Tuning a minibinder against a TIGR00725 family protein

The target was a TIGR00725 family protein, with this sequence: MRVSVIGASAPSADATENAHEVGRLLAERGHTVVCGGLGGVMRAACRGASEAGGHTIGILPGEDRDAANEYVATAIATGLGHARNALVVLNGDAVIAVDGAGGTLSEVGLSSVYDRPIAGLGAADAPHVEAVETPAEAVDYVEARVD

The starting minibinder was: SEERVRRRKEFARYVIKKLKRLIEKLKNGEGELRKLIEDFVDYLIIYPDLKKKNNGDFDEEIEELEKLLEEAERLLEEKMSEEDREYFERLMFQ

Modelled complex:
């Protein structure tokens, strides 16, 4: 399946490790990483997936595909700015949020609007986000919720 | 389904709470303006998609969101410098 990974642009070291491990596990389990294609959590998740031989999709806010981080295999320019966050959610079957303090609320909200299961690793407390403690728990949760 | 309607309604009420707090911060001069702009943009982006999913089940929440978004925008317009407006535009269109 496709799993959207969202999170902070400047994550803590622990959040970076978690995002990398989420990406690695998703790839190992045959899933594609979808993200906003930029730095921070997005880059760490793409790196983990790429190193494990998985596919990565970056949906960028700007008009230039080359703005994607180096671990994005498929870069999609949109020119939509912040509104591109809806496309990140829509193109995943589920969502994993890592260290999403403040900067991921639009994607969390859009997960509720579009009925995507969402797990949170250190993410902001919001309705319908499943708080989990490990990358493996996050992946297990989204796998269990997607048919 | 009823569960989808319930989740959307609860999230709409959550955003209403967040918008009311943002408006209070704007009125009181509290917090960093750029962060308040970011929060506003997040709420603004969610609104059209949430409204599209309303089939009469949370009309009151949608109406209140509209009012609060309009009030927040007005307050932001009063407080934003030229640089802040450029930042807002980058968030919205880049």
């Amino acid at each position: 399946m496709r799993v959207s990974v969202i999170g902070a642009s400047a994550p803590s070291a622990d959040a970076t490790e978690n995002a990398h491990e989420v990406g690695r596990l998703l790839a190992e389990r045959g899933h594609t990483v979808v993200c906003g294609g930029l730095g921070g959590v997005m880059r760490a998740a793409c790196r983990g997936a790429s190193e494990a031989g998985g596919h990565t999709i970056g949906i960028l806010p700007g008009e230039d595909r080359d703005a994607a981080n180096e671990y994005v295999a498929t870069a999609i320019a949109t020119g939509l700015g912040h509104a591109r966050n809806a496309l990140v959610v829509l193109n995943g079957d589920a969502v994993i949020a890592v260290d999403g303090a403040g900067g991921t609320l639009s994607e969390v909200g859009l997960s509720s609007v579009y009925d995507r299961p969402i797990a949170g690793l250190g993410a902001a407390d919001a309705p319908h986000v499943e708080a989990v403690e490990t990358p493996a728990e996050a992946v297990d949760y989204v796998e269990a919720r997607v048919d | 389904s009823e569960e989808r309607v319930r989740r959307r309604k609860e999230f709409a009420r959550y955003v209403i709470k967040k918008l009311k707090r943002l408006i209070e911060k704007l009125k009181n001069g509290e917090g960093e303006l750029r962060k308040l702009i970011e929060d506003f943009v997040d709420y603004l982006i969610i609104y059209p998609d949430l409204k599209k999913k309303n089939n009469g089940d949370f009309d009151e929440e949608i109406e209140e969101l509209e009012k609060l978004l309009e009030e927040a925008e007005r307050l932001l317009e009063e407080k934003m410098s030229e640089e802040d407006r450029e930042y807002f535009e980058r968030l919205m269109f880049q």

All structures and outcomes described here were computed, and none was measured by experiment.

Round 1 made three swaps in the binder: P48->V in helix 2, F58->Y in a loop and Y87->F in helix 4. None of the old residues had steady contact with the target. The variant badly underperformed the starting design in silico and could not be placed reliably on the target. Contacts did not explain this, though the swaps may have disturbed the binder's own fold.

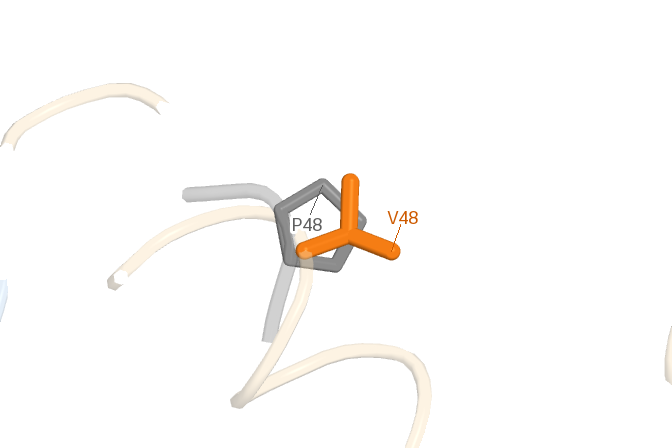
P48->V, with no target residue near enough to draw; close-ups show the old side chain in gray, the new one in orange and target residues in blue. Here and below, any dashes link polar atoms that lie close in one sampled model; some don't hold up in repeat predictions, and the text doesn't count them.

Round 2 tried V41->N, I46->L and L50->V, all in helix 2. The old side chains rested against the target's H82, S106 and V113, respectively. Predicted affinity was lower, and the complex was too uncertain to read contacts from. Making one nonpolar contact polar while reshaping two others may have spoiled the helix's fit.

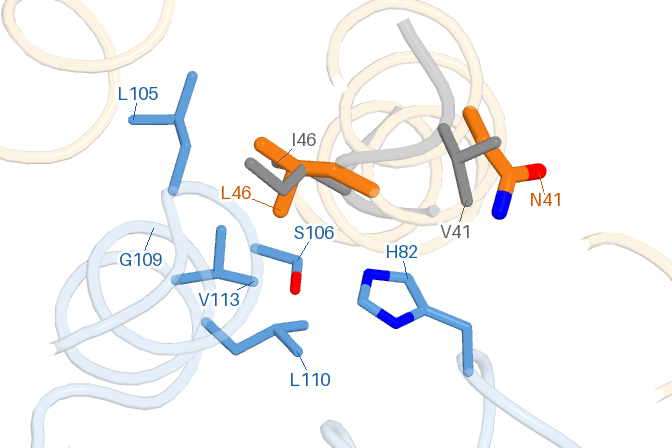
I46->L and V41->N, with target residues H82, L105, S106, G109, L110 and V113.

Round 3 was a single swap in helix 2, D49->H. The aspartate lay against the target's L110 and Y114 and hydrogen-bonded to Y114. This was predicted to boost binding greatly, and the variant became the current lead. Histidine kept the same partners and the hydrogen bond, so the contacts alone did not explain the gain. Probably a largely neutral ring suited this greasy patch better than a carboxylate, which is costly to strip of water.

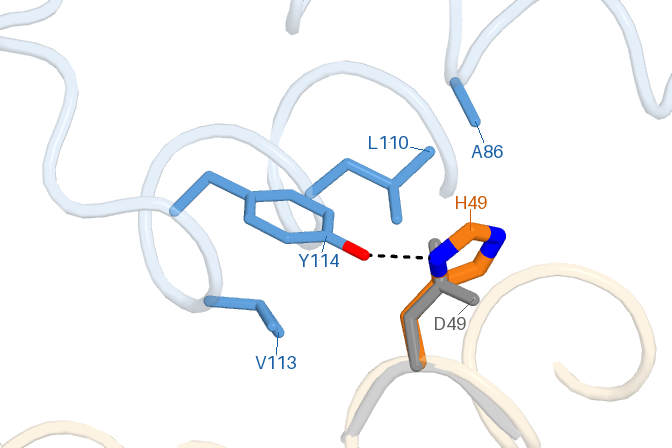
D49->H, with target residues A86, L110, V113 and Y114.

Round 4 combined R4->K in helix 1, D42->V in helix 2 and K67->A in helix 3. R4 touched the target's D115, D42 hydrogen-bonded to its H82 and touched L105 and S106, and K67 had no steady partner. The set was predicted to be strongly deleterious. K4 formed a salt bridge with D115, but V42 lacked the hydrogen bond. The binder's F11 and I45 also lost the target's P127 and A83, although its Q94 gained a backbone hydrogen bond to G81. A branched side chain at 42 may have shifted the fit.

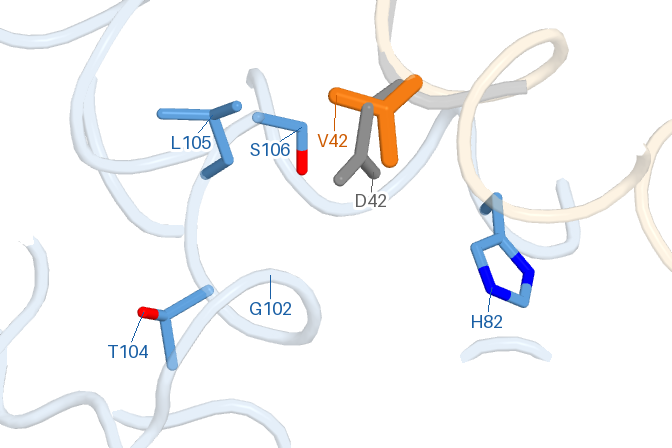
D42->V, with target residues H82, G102, T104, L105 and S106.

In round 5 the swaps were D42->Y, H49->I and, in helix 4, L91->N. D42 sat by the target's H82, L105 and S106, H49 by L110 and Y114, and L91 shared a backbone hydrogen bond with H82. Predicted affinity was far lower, with no dependable binding arrangement. Tyrosine may have crowded position 42, and isoleucine could not hydrogen-bond to Y114, but the effects could not be separated.

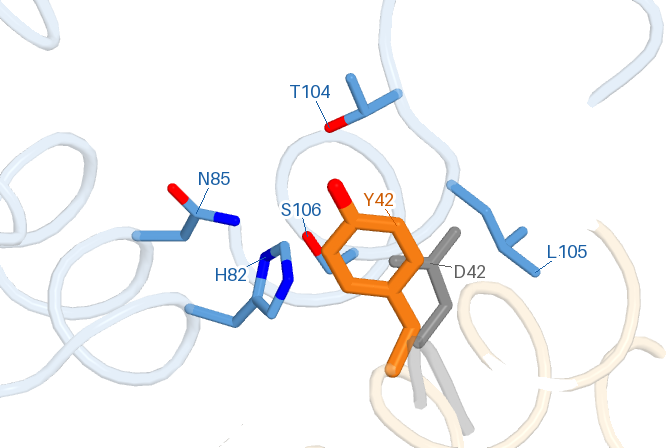
D42->Y, with target residues H82, N85, T104, L105 and S106.

Round 6 tested I46->V alone, trimming a side chain that touched the target's L105 and S106. The swap was predicted to be neutral and was not kept. Valine retained S106 and let go of L105, suggesting that isoleucine's extra carbon contributed little.

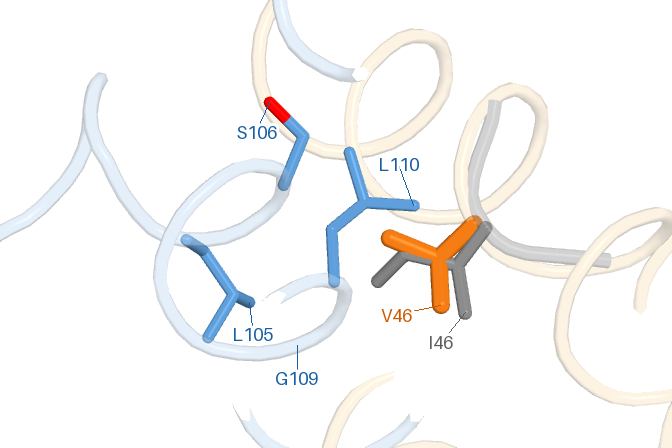
I46->V, with target residues L105, S106, G109 and L110.

Round 7 turned to helix 1 with Y14->F. The tyrosine lay against the target's L105, A126 and P127 and hydrogen-bonded to the backbone of D125. Predicted affinity hardly moved, so the current lead stood. Phenylalanine touched all four residues without the hydrogen bond, implying that the ring mattered more than its hydroxyl.

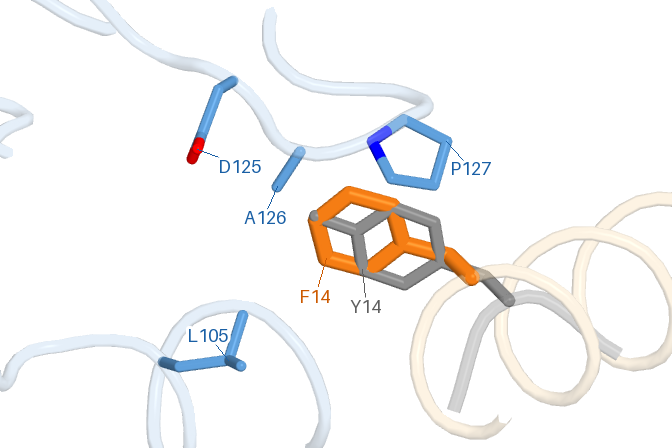
Y14->F, with target residues L105, D125, A126 and P127.

Round 8 brought together R7->K in helix 1 with Y43->N and K53->W in helix 2. R7 formed a salt bridge with the target's D115 and touched H128, while Y43 met L105 and K53 met Y114. The variant underperformed the current lead by a wide margin in silico. K7 and W53 kept their partners, but N43 only grazed L105. The binder's R8 gained contact with the target's V113 while losing its salt bridge to D115. That broken ion pair and the poorer cover for L105 were plausible causes.

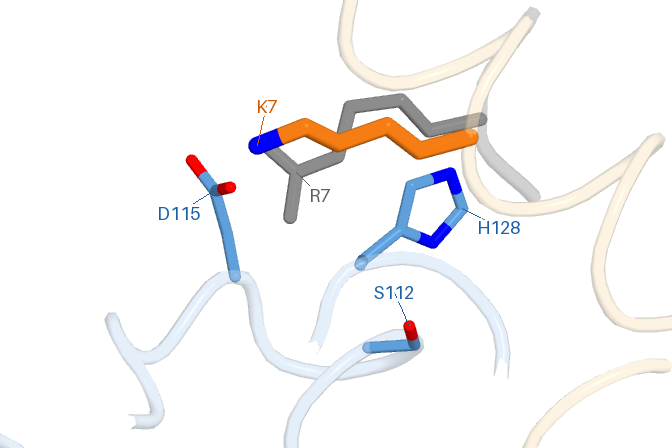
R7->K, with target residues S112, D115 and H128.

Round 9 tried D42->S and Y43->L, plus A72->M in helix 3. D42 hydrogen-bonded to the target's H82 and touched L105 and S106, Y43 touched L105, and A72 had no steady contact. The trio was predicted to be beneficial, and all three entered the current lead. S42 kept L105 and S106 without the hydrogen bond, L43 stayed on L105, and M72 remained off the interface. The binder's K18 and D39 now reached L105 too, and I46 reached G109, while R7, F11 and V41 lost the target's H128, P127 and H82. A small, uncharged residue at 42 beside a leucine may have let helix 2 settle around L105, though no swap was isolated.

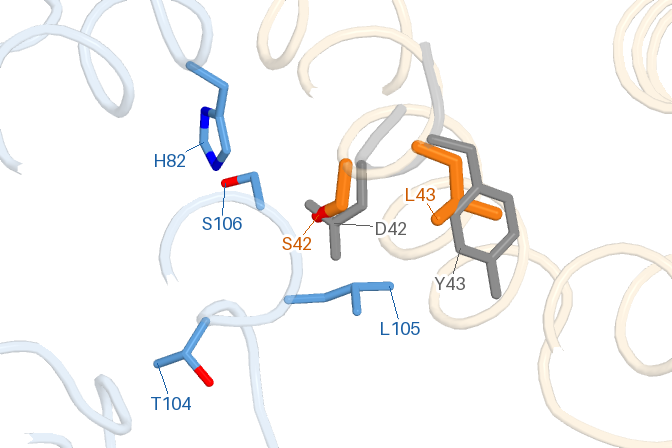
D42->S and Y43->L, with target residues H82, T104, L105 and S106.

Round 10 made the swaps R8->A, Y14->H and L50->I. R8 held the target's D115 by a salt bridge and the V113 backbone by a hydrogen bond. Y14 lay along the target's D125 to P127 loop, and L50 against V113. Together they were predicted to diminish binding sharply. H14 kept its hold on the loop, but A8 had no steady contact, I50 only brushed V113, and the binder's D39 left L105. Losing arginine's two polar links was the likeliest cause, perhaps compounded by looser packing at V113.

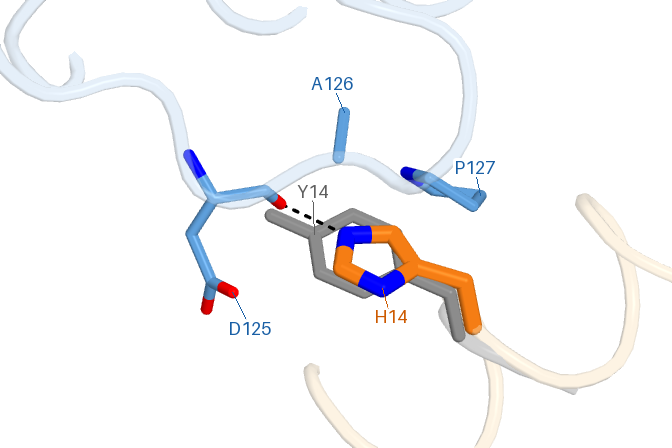
Y14->H, with target residues D125, A126 and P127.

Round 11 changed helix 2 with S42->I, I46->W and K53->L. S42 touched the target's L105 and S106, I46 its S106 and G109, and K53 its V113 and Y114. Predicted affinity fell steeply, and no trustworthy complex emerged. Positions 42 and 46 faced the target's helix at close range, so larger side chains probably had nowhere to go.

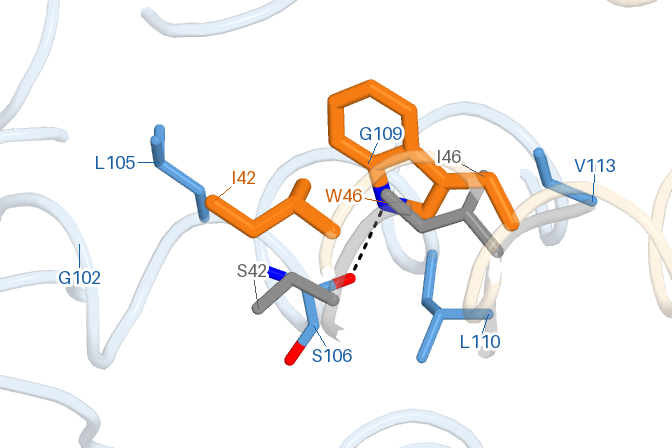
I46->W and S42->I, with target residues G102, L105, S106, G109, L110 and V113.

Round 12 grouped R4->K, I46->V and P48->I. R4 formed a salt bridge with the target's D115, I46 touched S106 and G109, and P48 had no steady partner. This design underperformed the current lead in silico. K4 and V46 kept those contacts, and I48 made none. Helix 1 gained contacts with the target's P127 and H128, but the binder's I45 lost S106, and L91 lost packing and a hydrogen bond at H82. Since valine at 46 had been neutral earlier, suspicion fell on the other two swaps. Replacing the proline may have reshaped helix 2.

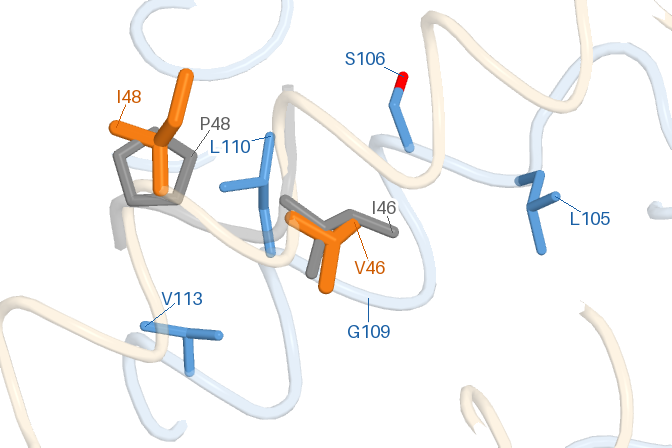
I46->V and P48->I, with target residues L105, S106, G109, L110 and V113.

Round 13 tested E10->D in helix 1, where the glutamate had no steady target contact in the current lead. The swap made no real difference in silico and was dropped. Aspartate found no steady partner either, consistent with one exposed acid replacing another.

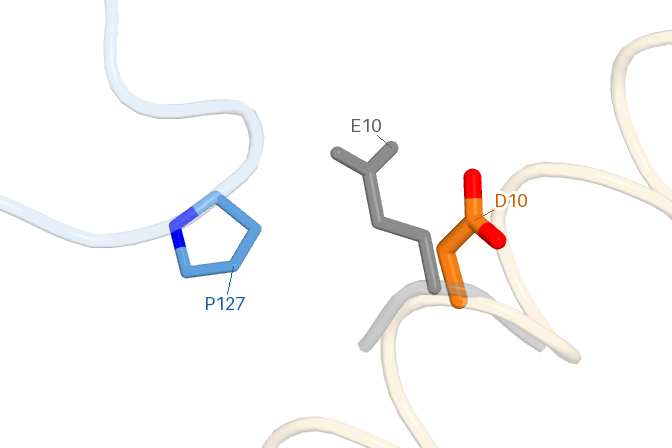
E10->D, with target residue P127.

Round 14 revisited Y14->F on the updated lead, where the tyrosine hydrogen-bonded to the target's D125 backbone and touched A126 and P127. It was again predicted to be neutral, and Y14 stayed. F14 lay against all three residues. The binder's R7 and F11 regained the target's H128 and P127, while K53 lost V113. Once more the hydroxyl seemed dispensable.

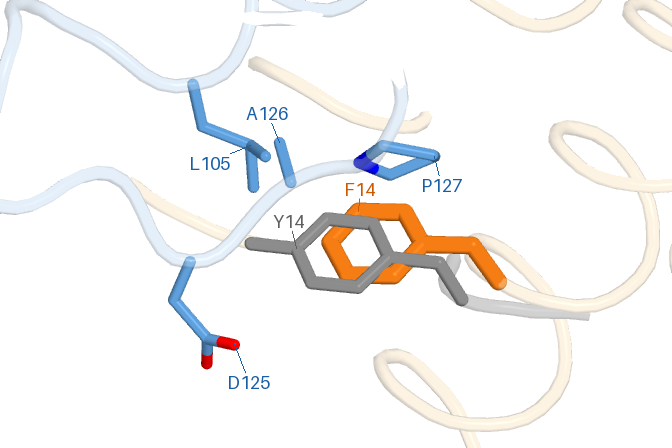
Y14->F, with target residues L105, D125, A126 and P127.

Round 15 combined E10->D, F11->M and I46->V. E10 had no steady partner, F11 touched the target's G109 and S112, and I46 its S106 and G109. Predicted affinity was higher, and all three swaps were carried forward. M11 added V108 and P127 to the old contacts, D10 touched and hydrogen-bonded to H128, and V46 kept its partners. The binder's R7, R8 and V41 also picked up the target's H128, V113 and H82. The other two swaps had each been neutral alone, which pointed to flexible methionine fitting between the target's helix and loop better than a rigid ring. A joint effect remained possible.

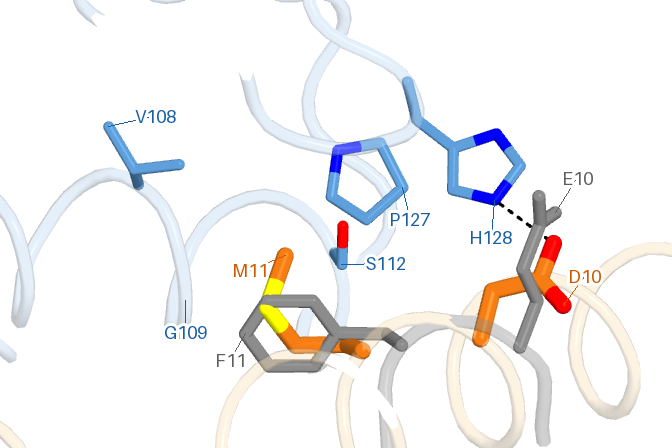
F11->M and E10->D, with target residues V108, G109, S112, P127 and H128.

Round 16 tried I45->K in helix 2, where isoleucine nestled against the target's H82, A83 and S106. This one swap was predicted to be highly deleterious. Lysine kept only H82. The binder's V41 lost H82 and S42 lost both L105 and S106, although H49 gained V113. A charged side chain apparently could not fill this partly buried spot, and its neighbors loosened with it.

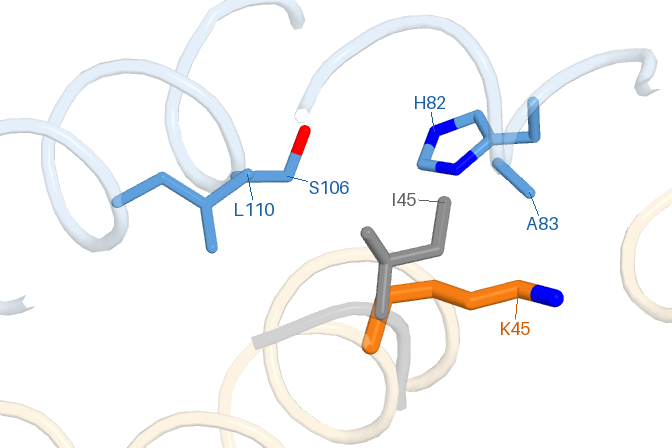
I45->K, with target residues H82, A83, S106 and L110.

Round 17 made the swap V15->L in helix 1, at a position with no steady target contact. The variant outperformed the current lead in silico and replaced it. Leucine only just reached the target's L105, and the binder's V41 lost H82, so contacts explained little. Leucine favors helices more than valine does, and it may have steadied helix 1 or improved packing within the binder.

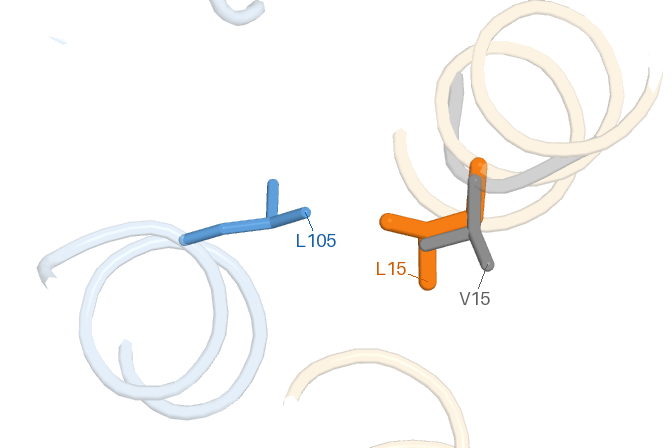
V15->L, with target residue L105.

Round 18 tested the reversal D10->E. The aspartate touched the target's P127 and H128 and hydrogen-bonded to H128. Predicted affinity was essentially unchanged, so D10 stayed. Glutamate kept the hydrogen bond without the packing, while the binder's Y14 traded its contacts with the target's D125 for a hydrogen bond to that residue's backbone. Either acid seemed to serve.

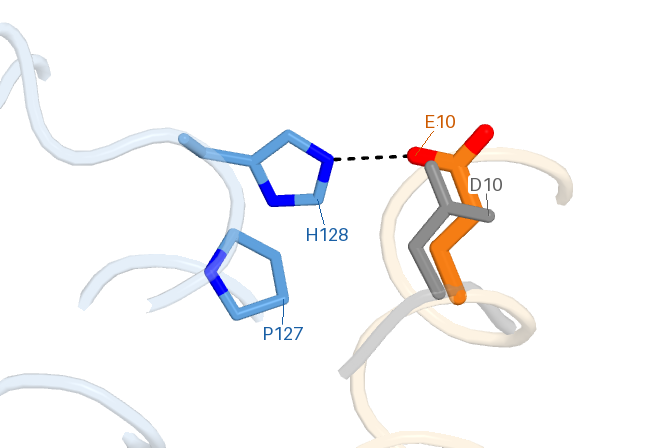
D10->E, with target residues P127 and H128.

The best design overall came from round 17 and carried E10->D, F11->M, V15->L, D42->S, Y43->L, I46->V, D49->H and A72->M. It had a confidently modelled interface and far outperformed the starting design in silico.

Its sequence was: SEERVRRRKDMARYLIKKLKRLIEKLKNGEGELRKLIEDFVSLLIVYPHLKKKNNGDFDEEIEELEKLLEEMERLLEEKMSEEDREYFERLMFQ

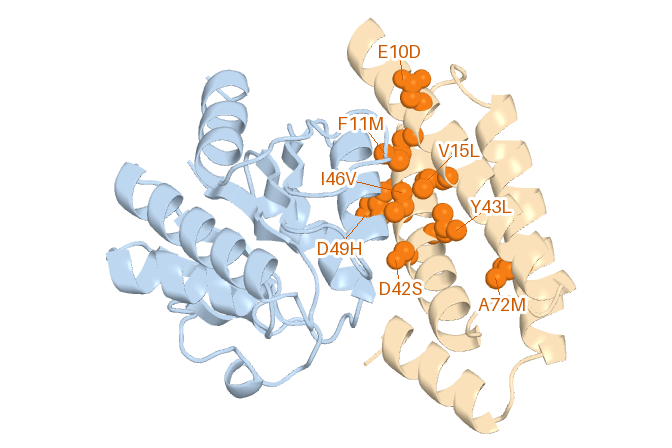
The whole final complex, with the target in pale blue, the binder in pale orange and side chains that differ from the start as orange spheres.

For this target, the predictions favored two binder helices gripping the stretch from L105 to D115. On helix 1, arginines at 4, 7 and 8 surrounded the target's D115, and every design that replaced one fared worse, though always alongside other swaps. Methionine at 11 fitted among the target's V108, G109, S112 and P127. Position 14 took tyrosine or phenylalanine against the D125 to P127 loop, position 10 took either acid near H128, and leucine was preferred over valine at 15.

On helix 2, the predictions favored a small polar residue at 42, leucine at 43 near the target's L105, and valine or isoleucine at 46 over S106 and G109. The clearest single-swap lessons were to keep nonpolar I45 against the target's H82 and A83, and to offer its L110 and Y114 a histidine at 49. The binder's L50 and K53 covered the target's V113 and Y114, and L91 added a backbone link to H82. The things to avoid, by these predictions, were lysine at 45, aspartate at 49 and, on the weaker evidence of combined swaps, bulky or branched residues at 42, tryptophan at 46 and replacement of P48.